# Side-chain substitutions in a minibinder against a Fromanvirus minor tail protein

The target was a minor tail protein from Fromanvirus.

Target sequence: MQLAFLELTDTNNGATGWVNVEQIASVVDVPEVGTLVTGSFGTVTVAEPAADILTKITDLVNQVND

Starting binder sequence: PKTVTLDGGRTVATIFPARDDDGRPVIEVDVRNGGRVAVRRYFAYVASDEPEIDAVARWVNDDWLAVDVDVEGRYITAYIQLRPEQ

Modelled complex:
């Protein structure tokens, strides 16, 4: 399993951070609030759309398994 | 609460209203797959204490379940990973 990190923008403080995709347990698009990304790090609310985040996670996993 | 079943009943998702630590109304999704349970709470802006909830679920891949939730006309999509037990 290659380590892959995803850059996300926290809407609460505007800070940019990186999360290990292996730590992500759920991604939820909540209109008017943002995207909730939950994992072993807790929950962050980010500006990126949930579908885009899941696509990036899935592509990274598929590239490894191909 | 709303219950969705997949895989002939092996996968069951239950969607229901709850409150977070701040007392805000949220939607909680409980997923059971075999003996595994994934419980996630999601923030949703809803006006009522007992919102009307509808939902469907679909697999995105072997590990990720998508639960599409309609809460009083608000459409929320939750992607939930079901990992093997460690």
């Amino acid at each position: 399993m290659q380590l892959a990190f995803l850059e996300l923008t926290d809407t609460n403080n505007g800070a940019t951070g990186w999360v290990n995709v292996e730590q992500i347990a759920s991604v939820v698009d909540v209109p008017e609030v943002g995207t909730l990304v939950t994992g072993s790090f807790g929950t962050v609310t980010v500006a990126e759309p949930a579908a885009d985040i899941l696509t990036k996670i899935t592509d990274l996993v598929n590239q490894v398994n191909d | 609460p709303k219950t969705v079943t997949l895989d002939g009943g092996r996968t069951v998702a239950t969607i229901f209203p709850a409150r977070d630590d701040d007392g805000r109304p949220v939607i909680e999704v409980d997923v059971r797959n075999g003996g595994r349970v994934a419980v996630r709470r999601y923030f949703a802006y809803v006006a009522s204490d007992e919102p009307e909830i509808d939902a469907v679920a679909r697999w995105v891949n072997d590990d990720w379940l998508a639960v599409d939730v309609d809460v009083e006309g608000r459409y929320i999509t939750a992607y939930i990973q079901l990992r093997p037990e460690q």

All structures were predicted, and the effect of each substitution was judged by computation rather than measured.

## Step 1: Arg40Ala and Tyr79Ile

With Arg40Ala and Tyr79Ile, the binder ranked worse than the start, which remained the running best. Binder Tyr79 had made a backbone hydrogen bond to target Val27 and rested against the target's helical Ala50, Ala51 and Leu54, whereas Arg40 had only grazed the surface. The variant could not be placed reliably, so its contacts offered no explanation.

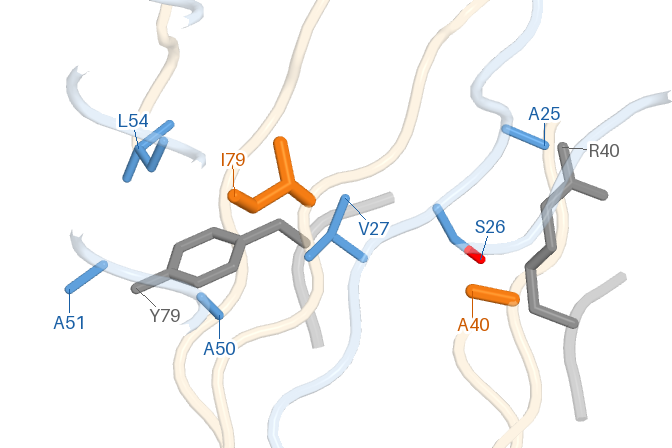
Tyr79Ile and Arg40Ala near target Ser26, Val27 and Leu54, with old side chains in gray, new ones in orange and target residues in blue. The close-ups each come from a single predicted structure, whose polar contacts are dashed; the text counts only contacts that most of the models share.

## Step 2: Ala78Phe

Ala78Phe left the ranking essentially unchanged and was not kept. From binder strand 7, both side chains lay against target Val28, and the larger ring brought no evident advantage.

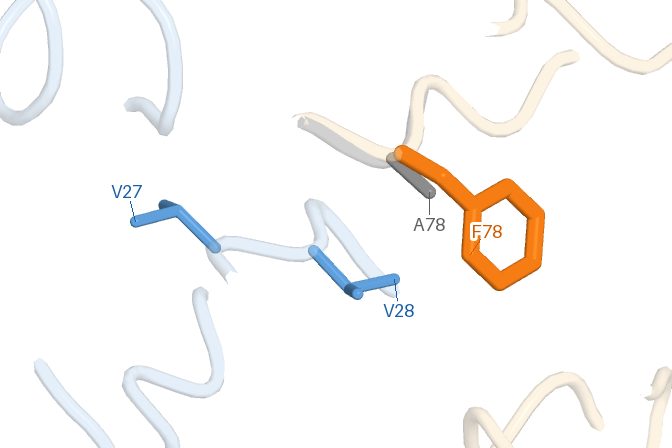
Ala78Phe beside target Val27 and Val28.

## Step 3: Tyr75Pro and Ile80Leu

Together, Tyr75Pro and Ile80Leu were predicted to boost binding, and both entered the running best. Before and after, these strand 7 residues only brushed the target, position 75 at Pro31 and position 80 at Ala25 and Ser26. The contacts did not explain the gain.

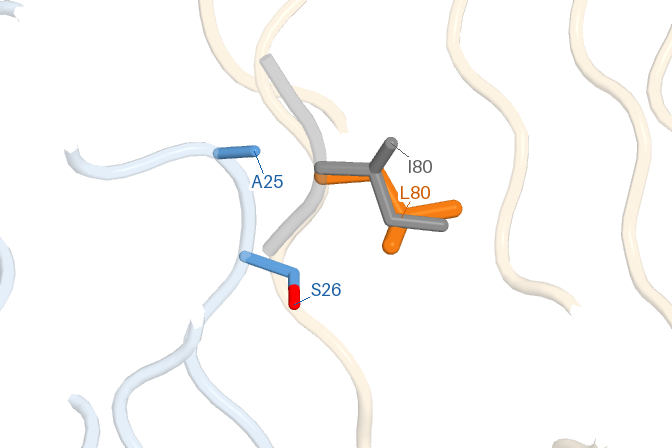
Ile80Leu beside target Ala25 and Ser26.

## Step 4: Tyr45Pro

Tyr45Pro ranked level with the running best and was set aside. Neither residue made a consistent contact with the target from this binder loop.

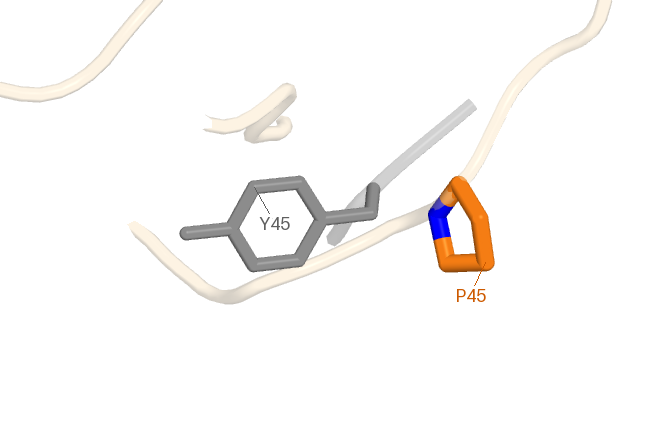
Tyr45Pro, with the old binder laid onto the new pose and no target residue close enough to draw.

## Step 5: Arg40Ala, Tyr45Pro and Ile76Ala

The combination of Arg40Ala, Tyr45Pro and Ile76Ala ranked better and became the running best. Binder positions 40 and 76, on strands 4 and 7, touched the target only lightly before and after. Binder Tyr42 gained contact with target Val30, while some packing on target Ala25 and Leu54 disappeared. Trimming two peripheral side chains may have let the binder settle differently, but no single substitution could be credited.

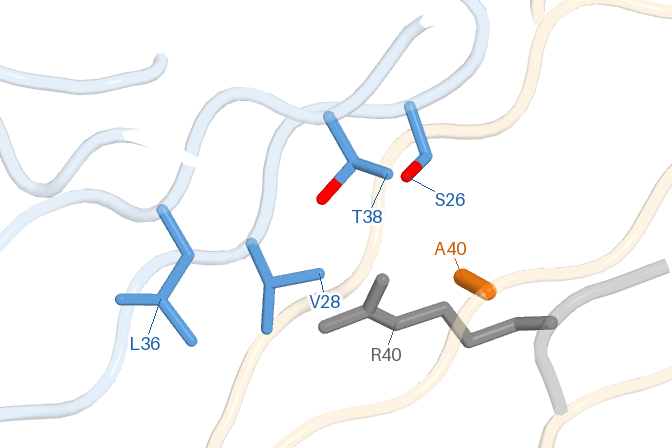
Arg40Ala near target Ser26, Val28, Leu36 and Thr38.

## Step 6: Ala40Lys, Arg41Glu and Tyr79Ser

A variant carrying Ala40Lys, Arg41Glu and Tyr79Ser was predicted to bind far more weakly. Lys40 gained a hydrogen bond to target Thr38, while Glu41 lost the arginine's slight contact with target Val28. Ser79 kept its backbone hydrogen bond but no longer reached target Ala50. A small polar side chain probably covered this nonpolar patch poorly.

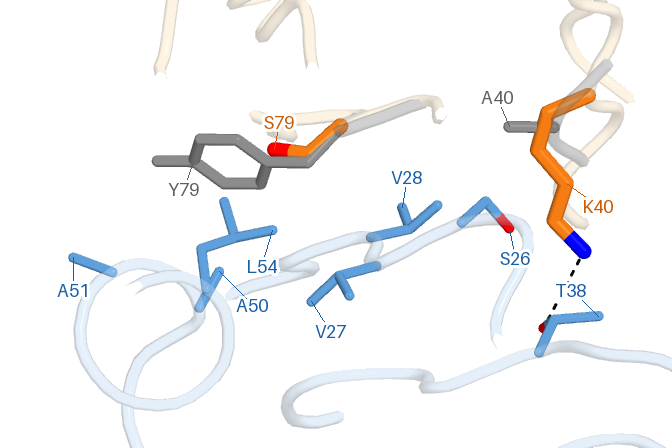
Tyr79Ser and Ala40Lys with target Val27, Thr38, Ala50 and Leu54.

## Step 7: Pro75Glu and Tyr79Val

Pro75Glu with Tyr79Val ranked far worse. Glu75 stayed at the margin of the interface. Val79 still met target Leu54 but lost the tyrosine's packing on target Val27 and Ala50, and binder Trp64 lost contact with target Ser26 and Val27. Valine seemed too short to bridge the target's strand and helix.

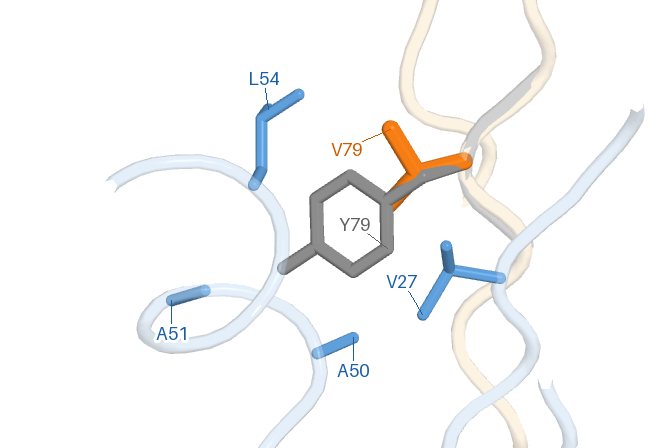
Tyr79Val with target Val27, Ala50 and Leu54.

## Step 8: Tyr79Trp and Gln81Ile

Introducing Tyr79Trp and Gln81Ile was predicted to diminish binding. Trp79 retained the tyrosine's partners, and Ile81 added packing on target Ile24 and Ala25, yet binder Trp64 parted from target Ser26 and Val27. The new side chains may have crowded it, although their effects were not separated.

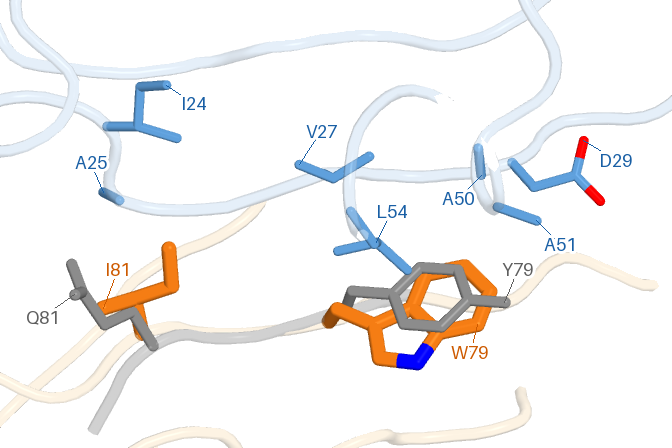
Tyr79Trp and Gln81Ile with target Ile24, Ala25, Val27 and Leu54.

## Step 9: Ala76Val and Tyr79Leu

The design ranked worse after Ala76Val and Tyr79Leu. Val76 merely skimmed target residues 28 to 31, and Leu79 reached the same residues as tyrosine had. Elsewhere, the hydrogen bond to the backbone of target Ile24 passed from binder Arg83 to Gln81. Leucine perhaps fitted less closely than a flat ring, but the contacts left the cause uncertain.

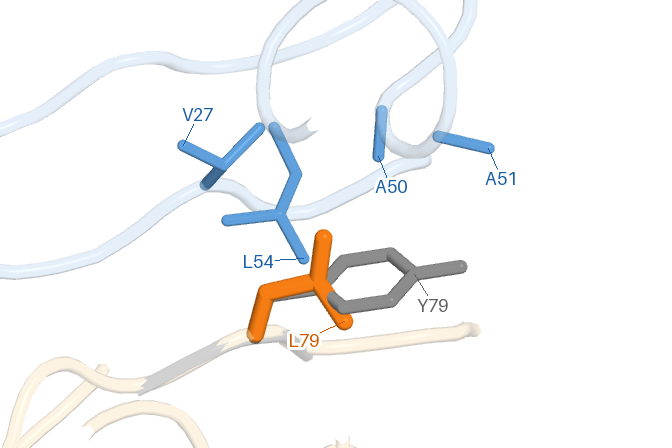
Tyr79Leu with target Val27, Ala50 and Leu54.

## Step 10: Phe43Pro

With Phe43Pro alone, the design was predicted to bind more tightly, and it became the running best. The phenylalanine on strand 4 had made no lasting target contact, whereas proline nestled against target Leu36. Binder Gln81 also gained a hydrogen bond to the backbone of target Ile24. Proline's compact nonpolar ring and restricted backbone plausibly suited this approach to the leucine.

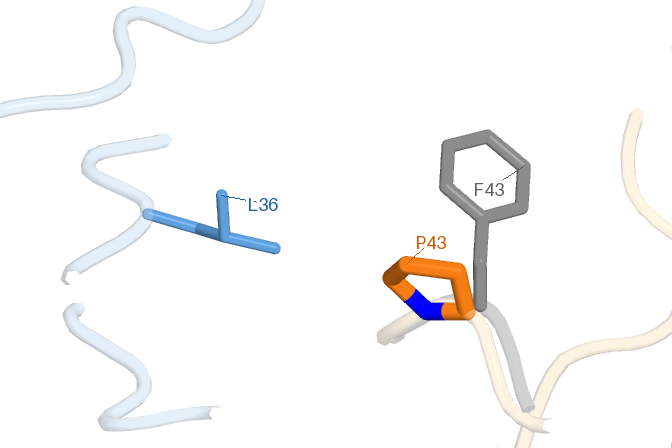
Phe43Pro beside target Leu36.

## Step 11: Arg41Glu, Thr77Glu and Ala78Val

Arg41Glu, Thr77Glu and Ala78Val made little difference to the ranking and were not carried forward. Glu41 remained peripheral, and Val78 met target Val28 as alanine had. Glu77 brought a like charge near target Asp29 but preserved the backbone hydrogen bond to it, which may have mattered more.

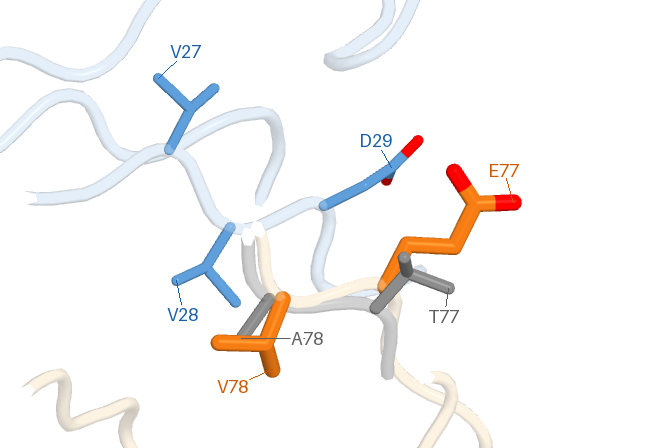
Thr77Glu and Ala78Val with target Val27, Val28 and Asp29.

## Step 12: Trp64Val, Tyr79Val and Leu80Met

Predicted binding diminished sharply with Trp64Val, Tyr79Val and Leu80Met. From strand 6, Trp64 had spanned target Ile24, Val27, Leu54 and Ile57, of which valine only grazed Leu54. Val79 likewise kept packing only on that leucine, while Met80 remained marginal. Removing both aromatic rings probably left much of the hydrophobic surface uncovered.

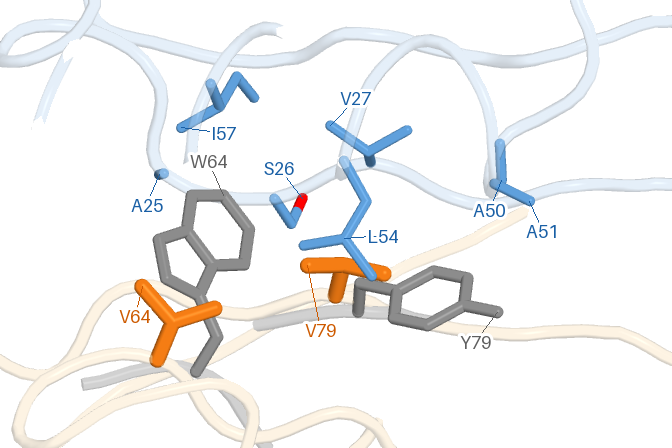
Tyr79Val and Trp64Val with target Val27, Ala50, Leu54 and Ile57.

## Step 13: Ala40Gln, Gln81His and Arg83His

The set of Ala40Gln, Gln81His and Arg83His ranked worse. Gln40 added hydrogen bonds to target Ser26 and Thr38, but His81 lost the glutamine's bond to the backbone of target Ile24. In the adjoining binder loop, His83 lost the arginine's salt bridge and hydrogen bond with target Glu22. Histidine, shorter and mostly uncharged, was probably a poor replacement there.

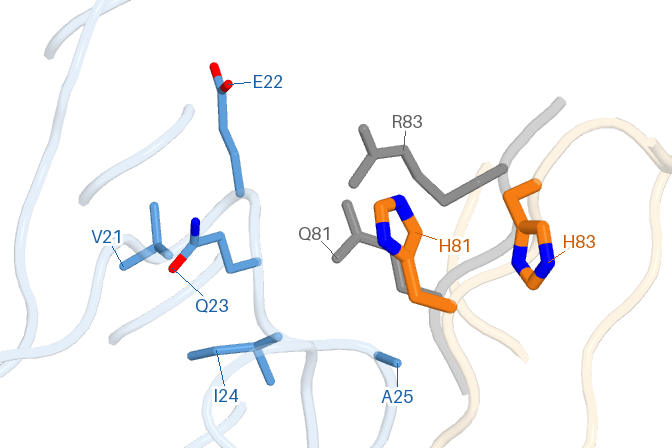
Gln81His and Arg83His near target Glu22, Ile24 and Ala25.

## Step 14: Val12Thr and Thr77Asp

The ranking held steady with Val12Thr and Thr77Asp, and neither was kept. Binder position 12, on strand 2, lay outside the interface. Like glutamate before it, Asp77 maintained the backbone bond to target Asp29 despite their shared negative charge.

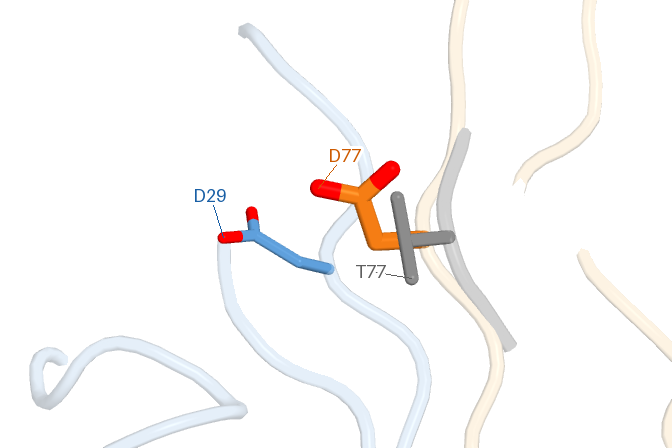
Thr77Asp beside target Asp29.

## Step 15: Tyr79Ile

On its own, Tyr79Ile was predicted to diminish binding. The backbone hydrogen bond to target Val27 survived, but neither Ile79 nor binder Trp64 packed against that valine. This isolated substitution suggested that the tyrosine ring both covered the target and supported the tryptophan's fit.

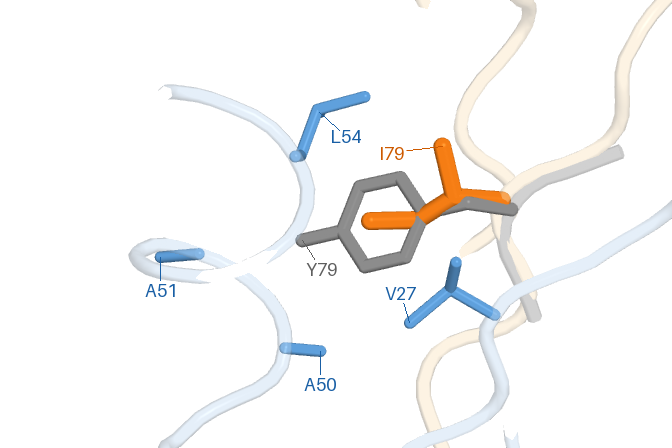
Tyr79Ile with target Val27, Ala50 and Leu54.

## Step 16: Pro43Leu, Tyr79Val and Arg83Glu

Combining Pro43Leu, Tyr79Val and Arg83Glu gave a design that ranked far worse. Leu43 lost contact with target Leu36, and Val79 lost packing on target Val27 and Ala50. Glu83, with its charge reversed, no longer engaged target Glu22. Any of these losses could have contributed.

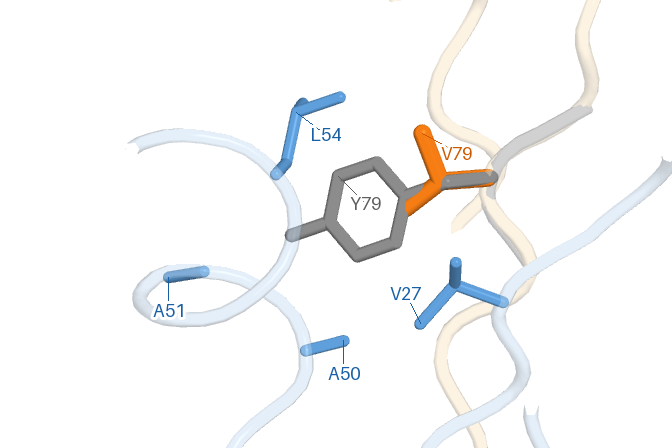
Tyr79Val near target Val27, Ala50, Ala51 and Leu54.

## Step 17: Asn61His, Thr77Ile and Leu80Phe

With Asn61His, Thr77Ile and Leu80Phe, the binder was predicted to bind far more weakly. His61, on strand 5, lost a glancing contact with target Thr58, Ile77 kept its backbone bond, and Phe80 pressed on target Ser26. Meanwhile, binder Pro43 left target Leu36, and binder Gln81 and Arg83 lost hydrogen bonds to the backbones of target Ile24 and Glu22. The added bulk may have shifted the binder.

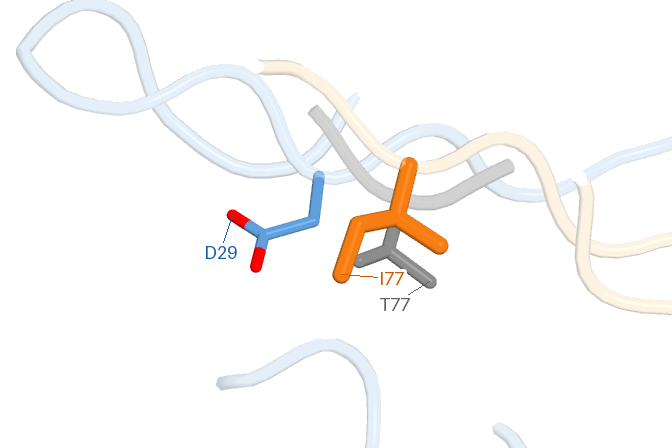
Thr77Ile beside target Asp29.

## The overall best design

The design from step 10 finished as the best and ranked far better than the start. It carried Arg40Ala, Phe43Pro, Tyr45Pro, Tyr75Pro, Ile76Ala and Ile80Leu, and its interface was predicted with confidence.

Final binder sequence: PKTVTLDGGRTVATIFPARDDDGRPVIEVDVRNGGRVAVARYPAPVASDEPEIDAVARWVNDDWLAVDVDVEGRPATAYLQLRPEQ

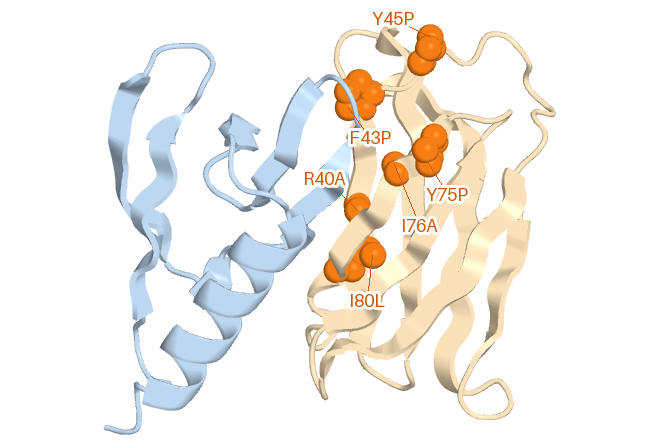
The whole final complex, with the target in pale blue, the binder in pale orange and side chains that differ from the start as orange spheres.

## What the target wanted from a binder

The predictions favored a binder strand whose positions 77, 79 and 81 paired through the backbone with target Asp29, Val27 and Ala25. Two aromatic binder residues, Trp64 and Tyr79, covered the nonpolar surface between that target strand and the helix bearing Leu54. Binder Tyr42, Pro43 and Ala78 extended the packing over target Val28, Val30 and Leu36. At the polar end, the preferred binder offered a hydrogen-bonding Gln81 to the backbone of target Ile24 and a long, positive Arg83 to target Glu22.

Small side chains at binder positions 40 and 76 were favored in combination, while position 77 tolerated acids and position 78 accepted larger nonpolar groups. The clearest change to avoid was replacing Tyr79, since every variant lacking it ranked worse, although only isoleucine was tested alone. Combinations that removed Trp64 or Arg83, or put longer polar side chains at position 40, were also disfavored, even when they added contacts.